Engineer: The target is a bacterial DUF35 domain-containing protein: MTTERDYDKLLTVALDKAMPYDWSIGLHGSMFFQEIRENQRFVGIRCPKCNKVYVPPRRVCGPCYTEMDELVPLSDTGILRAFSTVNYPFIDPNTGGQRPVPYTYGYIQMDGADNIFSHIINETDVSKIEVGMRLKAVFKPKEEMQGHITDIIHFDIIS

The starting nanobody, with both chains numbered sequentially, is: QVQLVESGGGLVQTGDSLRLSCAASGRTISNDGMGWFRQAPGKERELVAAITSDGRLTYYADFAKGRFTISRDNAKNMLYLRMSSLKPEDTAVYYCAAAERKSIMLKEKRYDYWGQGTQVTVSS

Predicted structure:
Amino acid sequence: MTTERDYDKLLTVALDKAMPYDWSIGLHGSMFFQEIRENQRFVGIRCPKCNKVYVPPRRVCGPCYTEMDELVPLSDTGILRAFSTVNYPFIDPNTGGQRPVPYTYGYIQMDGADNIFSHIINETDVSKIEVGMRLKAVFKPKEEMQGHITDIIHFDIIS
Amino acid sequence: QVQLVESGGGLVQTGDSLRLSCAASGRTISNDGMGWFRQAPGKERELVAAITSDGRLTYYADFAKGRFTISRDNAKNMLYLRMSSLKPEDTAVYYCAAAERKSIMLKEKRYDYWGQGTQVTVSS
Repeated sequence: MTTERDYDKLLTVALDKAMPYDWSIGLHGSMFFQEIRENQRFVGIRCPKCNKVYVPPRRVCGPCYTEMDELVPLSDTGILRAFSTVNYPFIDPNTGGQRPVPYTYGYIQMDGADNIFSHIINETDVSKIEVGMRLKAVFKPKEEMQGHITDIIHFDIIS
Repeated sequence: QVQLVESGGGLVQTGDSLRLSCAASGRTISNDGMGWFRQAPGKERELVAAITSDGRLTYYADFAKGRFTISRDNAKNMLYLRMSSLKPEDTAVYYCAAAERKSIMLKEKRYDYWGQGTQVTVSS
């Protein structure tokens, strides 16, 4: 689920009323945005039962029904597993507003993580996008960061 | 065998700073995630801060953010906690802990080695 958090309210969220039930940033969300702000990289969390690493960190491993407590530093790179280019103006699930079209939404497996992280890809020409391409996150300048998913501007294709 | 020994505690006044140290022996902690815990009288022990084996990721409890700094010196086999802007509610026994995993562990049960603690008392 790509829009798990919204910093306030109402959370409002992008995609449906069944969005993540923890509408506050919480400990796990705080660590995610802190690492982005301080070191421009990601942090995941590992399940003690299945050893899968999830990004962003979350409290419970769904399949194992167990609380997760092992924070794992990750990088800022990943691999593109799927994508969708949007040509009609919808509500952007990350911002709750309209994003200029066209834009490309990528389904990204961050290096060292086992789940999918969704975000904007910095390429709208579908002929230049291929599953399996390497991606690198591009961040806002630290002084502009707000502790929100849009602190990650987009992912660049790097090979 | 493996020992973690805390030092640097004491009686201080509100607003003061302290630096706690944890010396490890019997084991090289350079491959261990480390944490500082505290226990106030009548309360359960709680995580204050944690740090990965290589020092690249740190965690702070909400009450510690902006006031406390965890660090380590793997060459000296040492862990540190610098505490500033101390308040009476920071009064507790502070414990150093090590896990046999390189990552940060958020729960005390994941830590394998523990010190005996050092008392920090903050007066009004």

Analyst: Every structure and binding effect described here is a computational prediction, not a measurement.

Engineer: What does R110K do in the binder's CDR3?

Analyst: It is predicted to impair binding severely. R110 forms a salt bridge with target D69, whereas the lysine variant has no reliable pose. Charge is preserved, so arginine's reach or broad guanidinium group may matter.

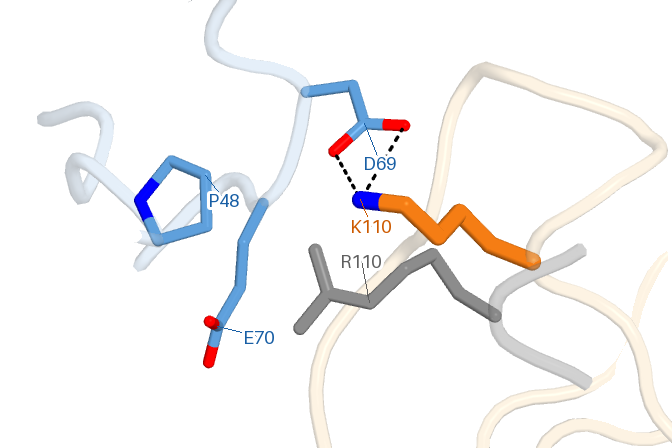
R110K near target D69 and E70, with the old side chain gray, the new one orange and target residues blue. Throughout, dashed lines are the polar contacts of just the one model drawn; the text counts only contacts that most of the models share.

Engineer: And S103Q, in the same loop?

Analyst: That variant is much less likely to bind, by the model. Serine hydrogen-bonds to target E70. Glutamine might place its polar group too far out, though no dependable pose shows this.

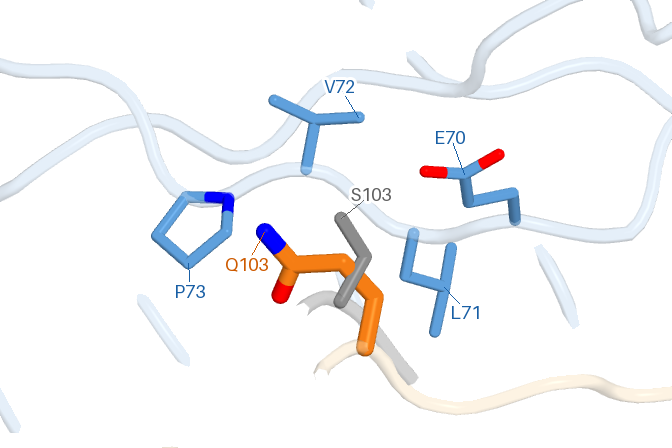
S103Q beside target E70, L71, V72 and P73.

Engineer: What about S103Y with K107L, both in CDR3?

Analyst: The pair is predicted to improve binding and becomes the parent, the design that substitutions build on. Tyrosine gives up the hydrogen bond but lies against target E70, V72 and P73, plausibly covering nonpolar surface. Leucine keeps contact with target D69 but loses the E67 salt bridge. This variant alone cannot separate their effects.

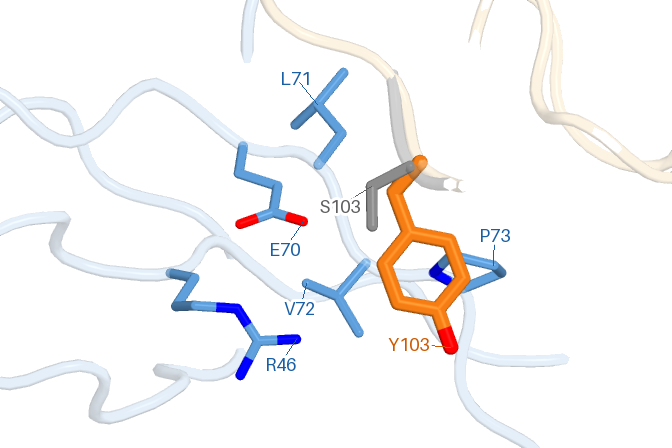
S103Y with target E70, V72 and P73.

Engineer: How do R101Y and L106Y fare in CDR3?

Analyst: Together they are expected to give a far weaker binder. In the parent, R101 pairs with target E70, while L106 touches H28, D69 and L71 and makes a backbone hydrogen bond to D69. The variant cannot be placed confidently; lost charge or added bulk could be responsible.

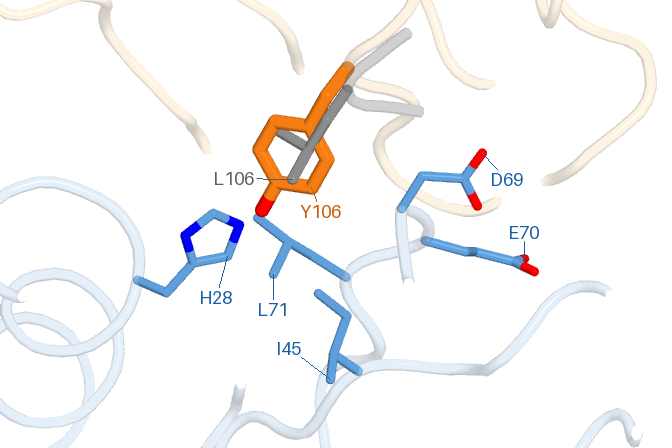
L106Y, laid onto the earlier design's pose, near target H28, D69 and L71.

Engineer: Suppose CDR3 takes R101K, Y103S and M105I.

Analyst: Predicted binding is impaired. K101 makes no stable target contact, so that salt bridge to E70 disappears. S103 exchanges the ring's contacts with target V72 and P73 for hydrogen bonds to E70 and L71, and I105 touches E70 as methionine does. The missing bridge is a plausible cause, but it is not isolated.

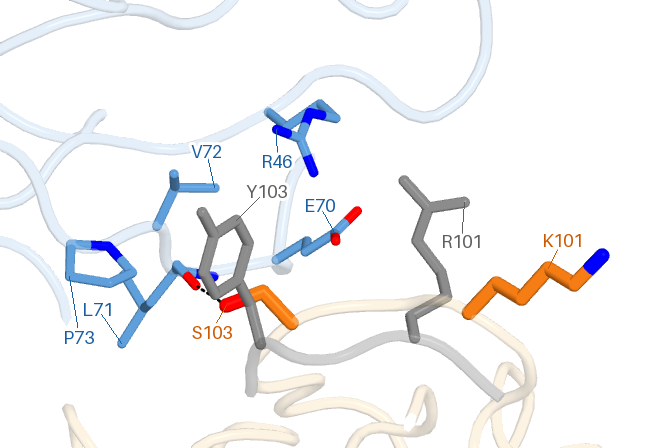
Y103S and R101K around target R46, E70 and L71.

Engineer: What does Y103T do alone?

Analyst: By the model, binding becomes far less likely, and the pose is uncertain. Threonine probably cannot span target E70, V72 and P73 as tyrosine does, and its branching may fit less easily than serine.

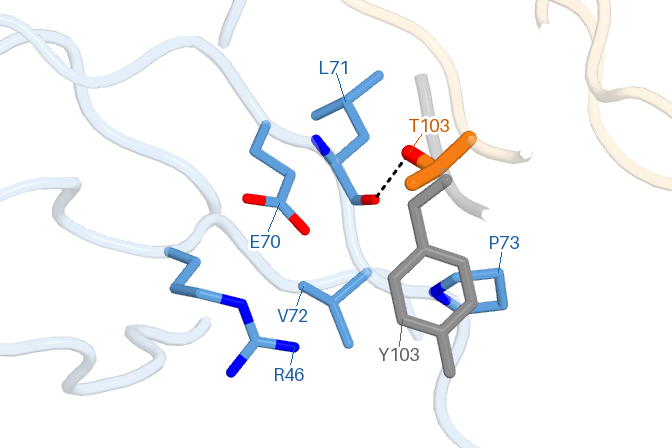
Y103T near target E70, V72 and P73.

Engineer: And Y59R in CDR2 with L107E in CDR3?

Analyst: A much weaker binder is expected, with no trustworthy pose. Arginine replaces a ring resting on the target's helical L27 and M31, and glutamate replaces a leucine beside acidic D69. Either charge could be unwelcome.

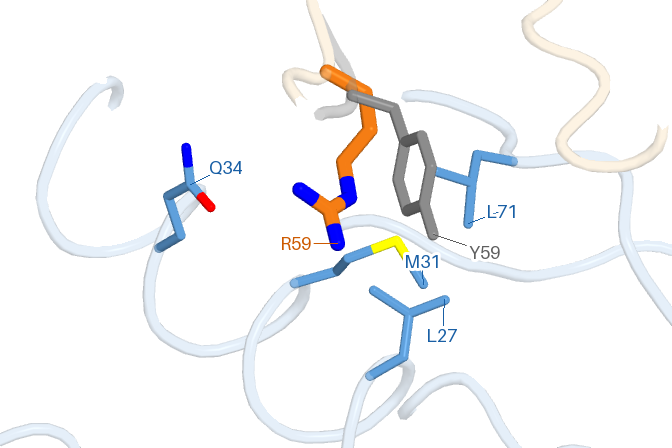
Y59R with target L27 and M31.

Engineer: What if L107K restores the starting residue?

Analyst: It is predicted to improve binding, and this variant becomes the parent. Lysine keeps the contact with target D69 and recovers the E67 salt bridge, suiting this acidic patch. Only S103Y now differs from the start, so tyrosine accounts for the earlier gain.

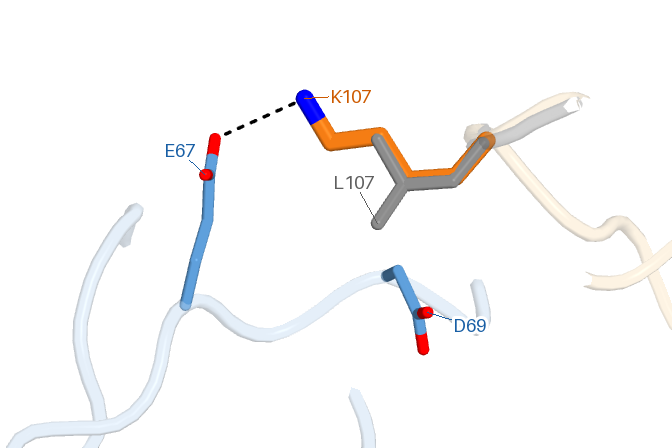
L107K beside target E67 and D69.

Engineer: What about L57S and T58W in CDR2, together with Y103S?

Analyst: This variant is more likely to bind, by the model, and all three substitutions carry forward. L57 touches target M31, E35, V43, L71 and P73; serine instead hydrogen-bonds to E35 and R41. T58 only grazes the target helix, whereas tryptophan lies against Q34 and E38, with a backbone hydrogen bond to Q34.

Nearby, binder R56 moves its hydrogen bonding from target R41 to N39, while S103 loses P73 but regains its bond to E70. With 103 back to the starting serine, the advantage over the start belongs to the CDR2 pair, though not to either member individually.

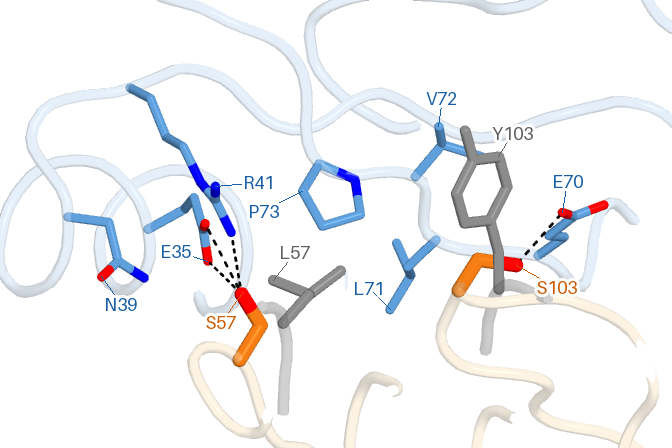
L57S and Y103S with target E35, R41, E70 and V72.

Engineer: How does S57L with L106S compare?

Analyst: It is predicted to impair binding greatly, leaving the pose unresolved. Leucine at 57 cannot make serine's side-chain hydrogen bonds to target E35 and R41. Serine at 106 removes a hydrophobic side chain touching L27, D69 and L71. Either loss might explain it.

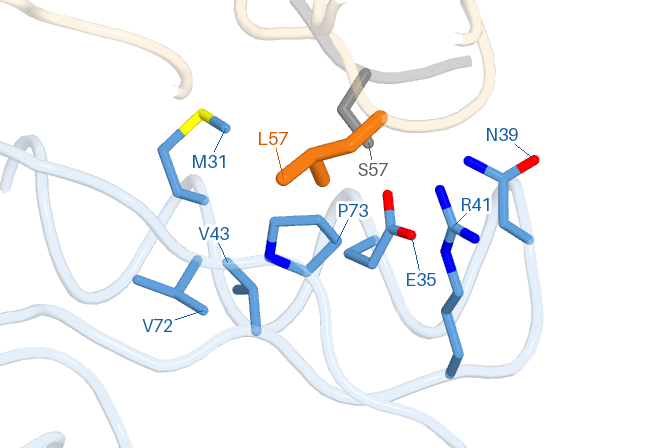
S57L near target E35, N39 and R41.

Engineer: And S103N?

Analyst: Predicted binding is essentially unchanged, so the parent stays. Asparagine keeps the hydrogen bond to target E70 and touches L71 instead of V72. This parent seems to accept another compact polar residue here.

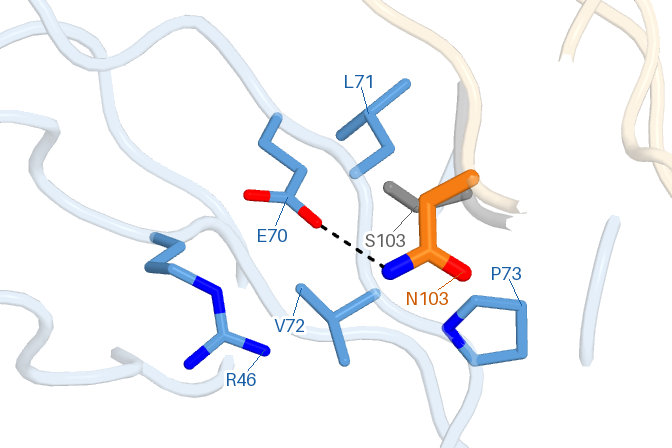
S103N with target E70, L71 and V72.

Engineer: What happens with I104M in CDR3?

Analyst: The variant is expected to be a far weaker binder. Both residues touch target L71 and hydrogen-bond to it backbone to backbone, so the local contacts do not explain this. Binder R101 does lose its E70 salt bridge, suggesting that branched isoleucine may help hold the loop's shape.

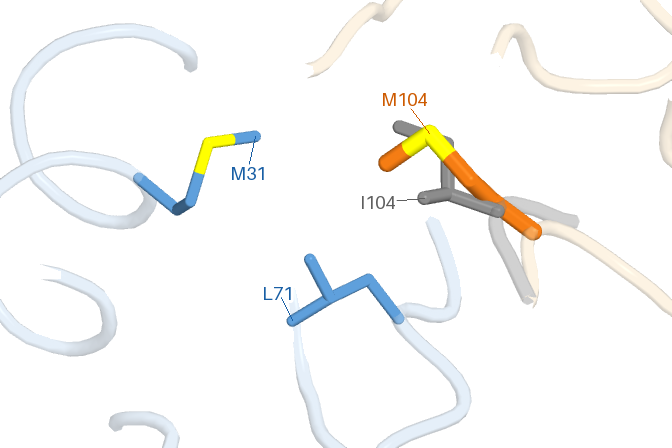
I104M beside target M31 and L71.

Engineer: And its neighbor, with M105I?

Analyst: The model finds binding about as likely as before, and the parent is kept. Both side chains rest against target E70, a contact apparently tolerant of either shape.

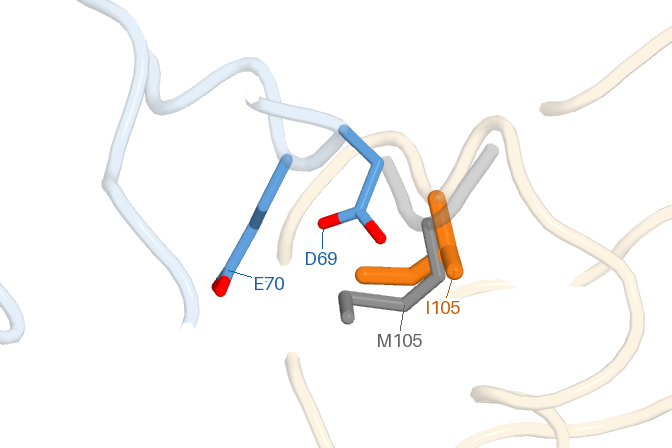
M105I near target D69 and E70.

Engineer: What about R56Y in CDR2 with I104L?

Analyst: Binding is predicted to be badly impaired. Tyrosine keeps the backbone hydrogen bond to target N39 but loses arginine's other contacts there. L104 preserves the L71 contacts, yet binder R110 loses its bridge to E70. That resembles the disturbance with I104M, although either substitution could contribute.

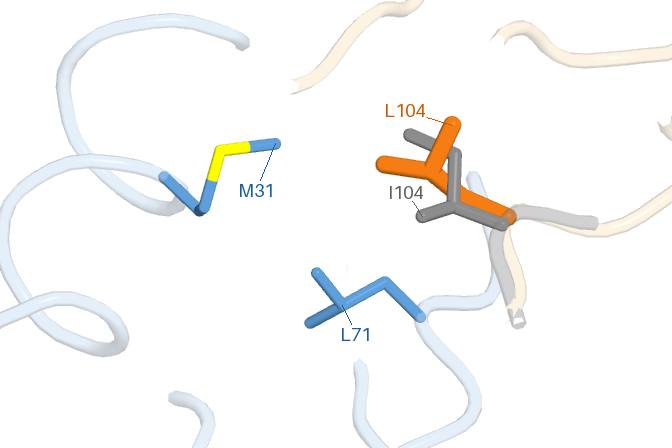
I104L with target M31 and L71.

Engineer: How do Y59K and R110F fare?

Analyst: The model makes this variant much less likely to bind and settles on no pose. Lysine replaces the ring against target L27 and M31, and phenylalanine cannot form arginine's salt bridges to D69 and E70. Both seem poorly matched, but their effects are inseparable here.

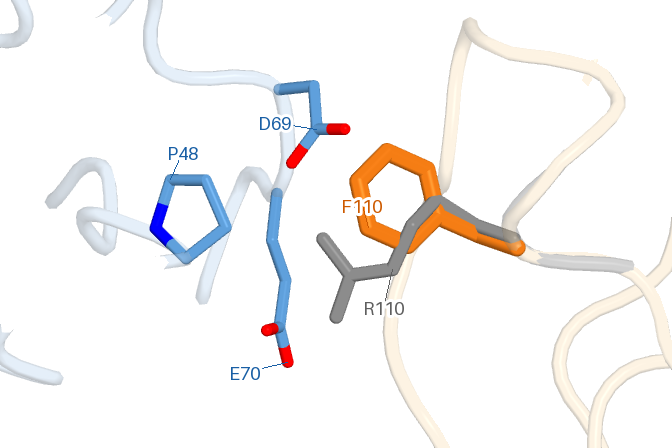
R110F, laid onto the earlier design's pose, near target D69 and E70.

Engineer: And T52F in CDR2?

Analyst: Expect a much weaker binder. Threonine touches target P73, and phenylalanine adds M31, V43 and L71. However, binder R56 loses its side-chain hold on N39, and W58 no longer rests against Q34. The ring may displace CDR2, costing more than it adds.

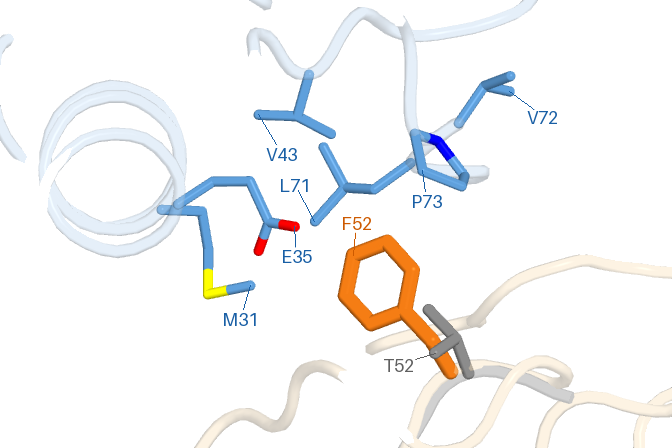
T52F, with the old binder laid onto the new pose, among target M31, V43, L71 and P73.

Engineer: Which design is best overall?

Analyst: The one differing from the start only by L57S and T58W. It has a confidently modelled interface and is expected to be a far stronger binder: QVQLVESGGGLVQTGDSLRLSCAASGRTISNDGMGWFRQAPGKERELVAAITSDGRSWYYADFAKGRFTISRDNAKNMLYLRMSSLKPEDTAVYYCAAAERKSIMLKEKRYDYWGQGTQVTVSS

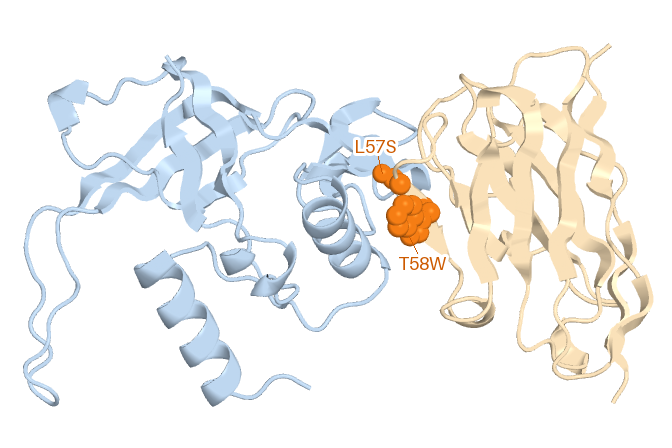
The final complex, with the target pale blue, the binder pale orange and side chains that differ from the start as orange spheres.

Engineer: What does this target want from a binder?

Analyst: The predictions favor positive CDR3 side chains facing the target's acidic E67, D69 and E70: lysine at 107 and arginine at 101 and 110. They favor keeping I104 and L106, whose hydrophobic side chains meet target L71 while their backbones pair with L71 and D69. Position 105 accepts methionine or isoleucine. Position 103 takes serine or asparagine in the final design, and tyrosine helps with the original CDR2.

In CDR2, they favor small, polar S57 toward target E35 and R41, paired with aromatic W58 against Q34 and E38. R56 holds target N39, and Y59 covers L27 and M31, though neither is varied alone. They argue against bulk at 52, glutamine or threonine at 103, and probably charge at 59. Even the conservative R110K and I104M are best avoided, since each sharply weakens predicted binding.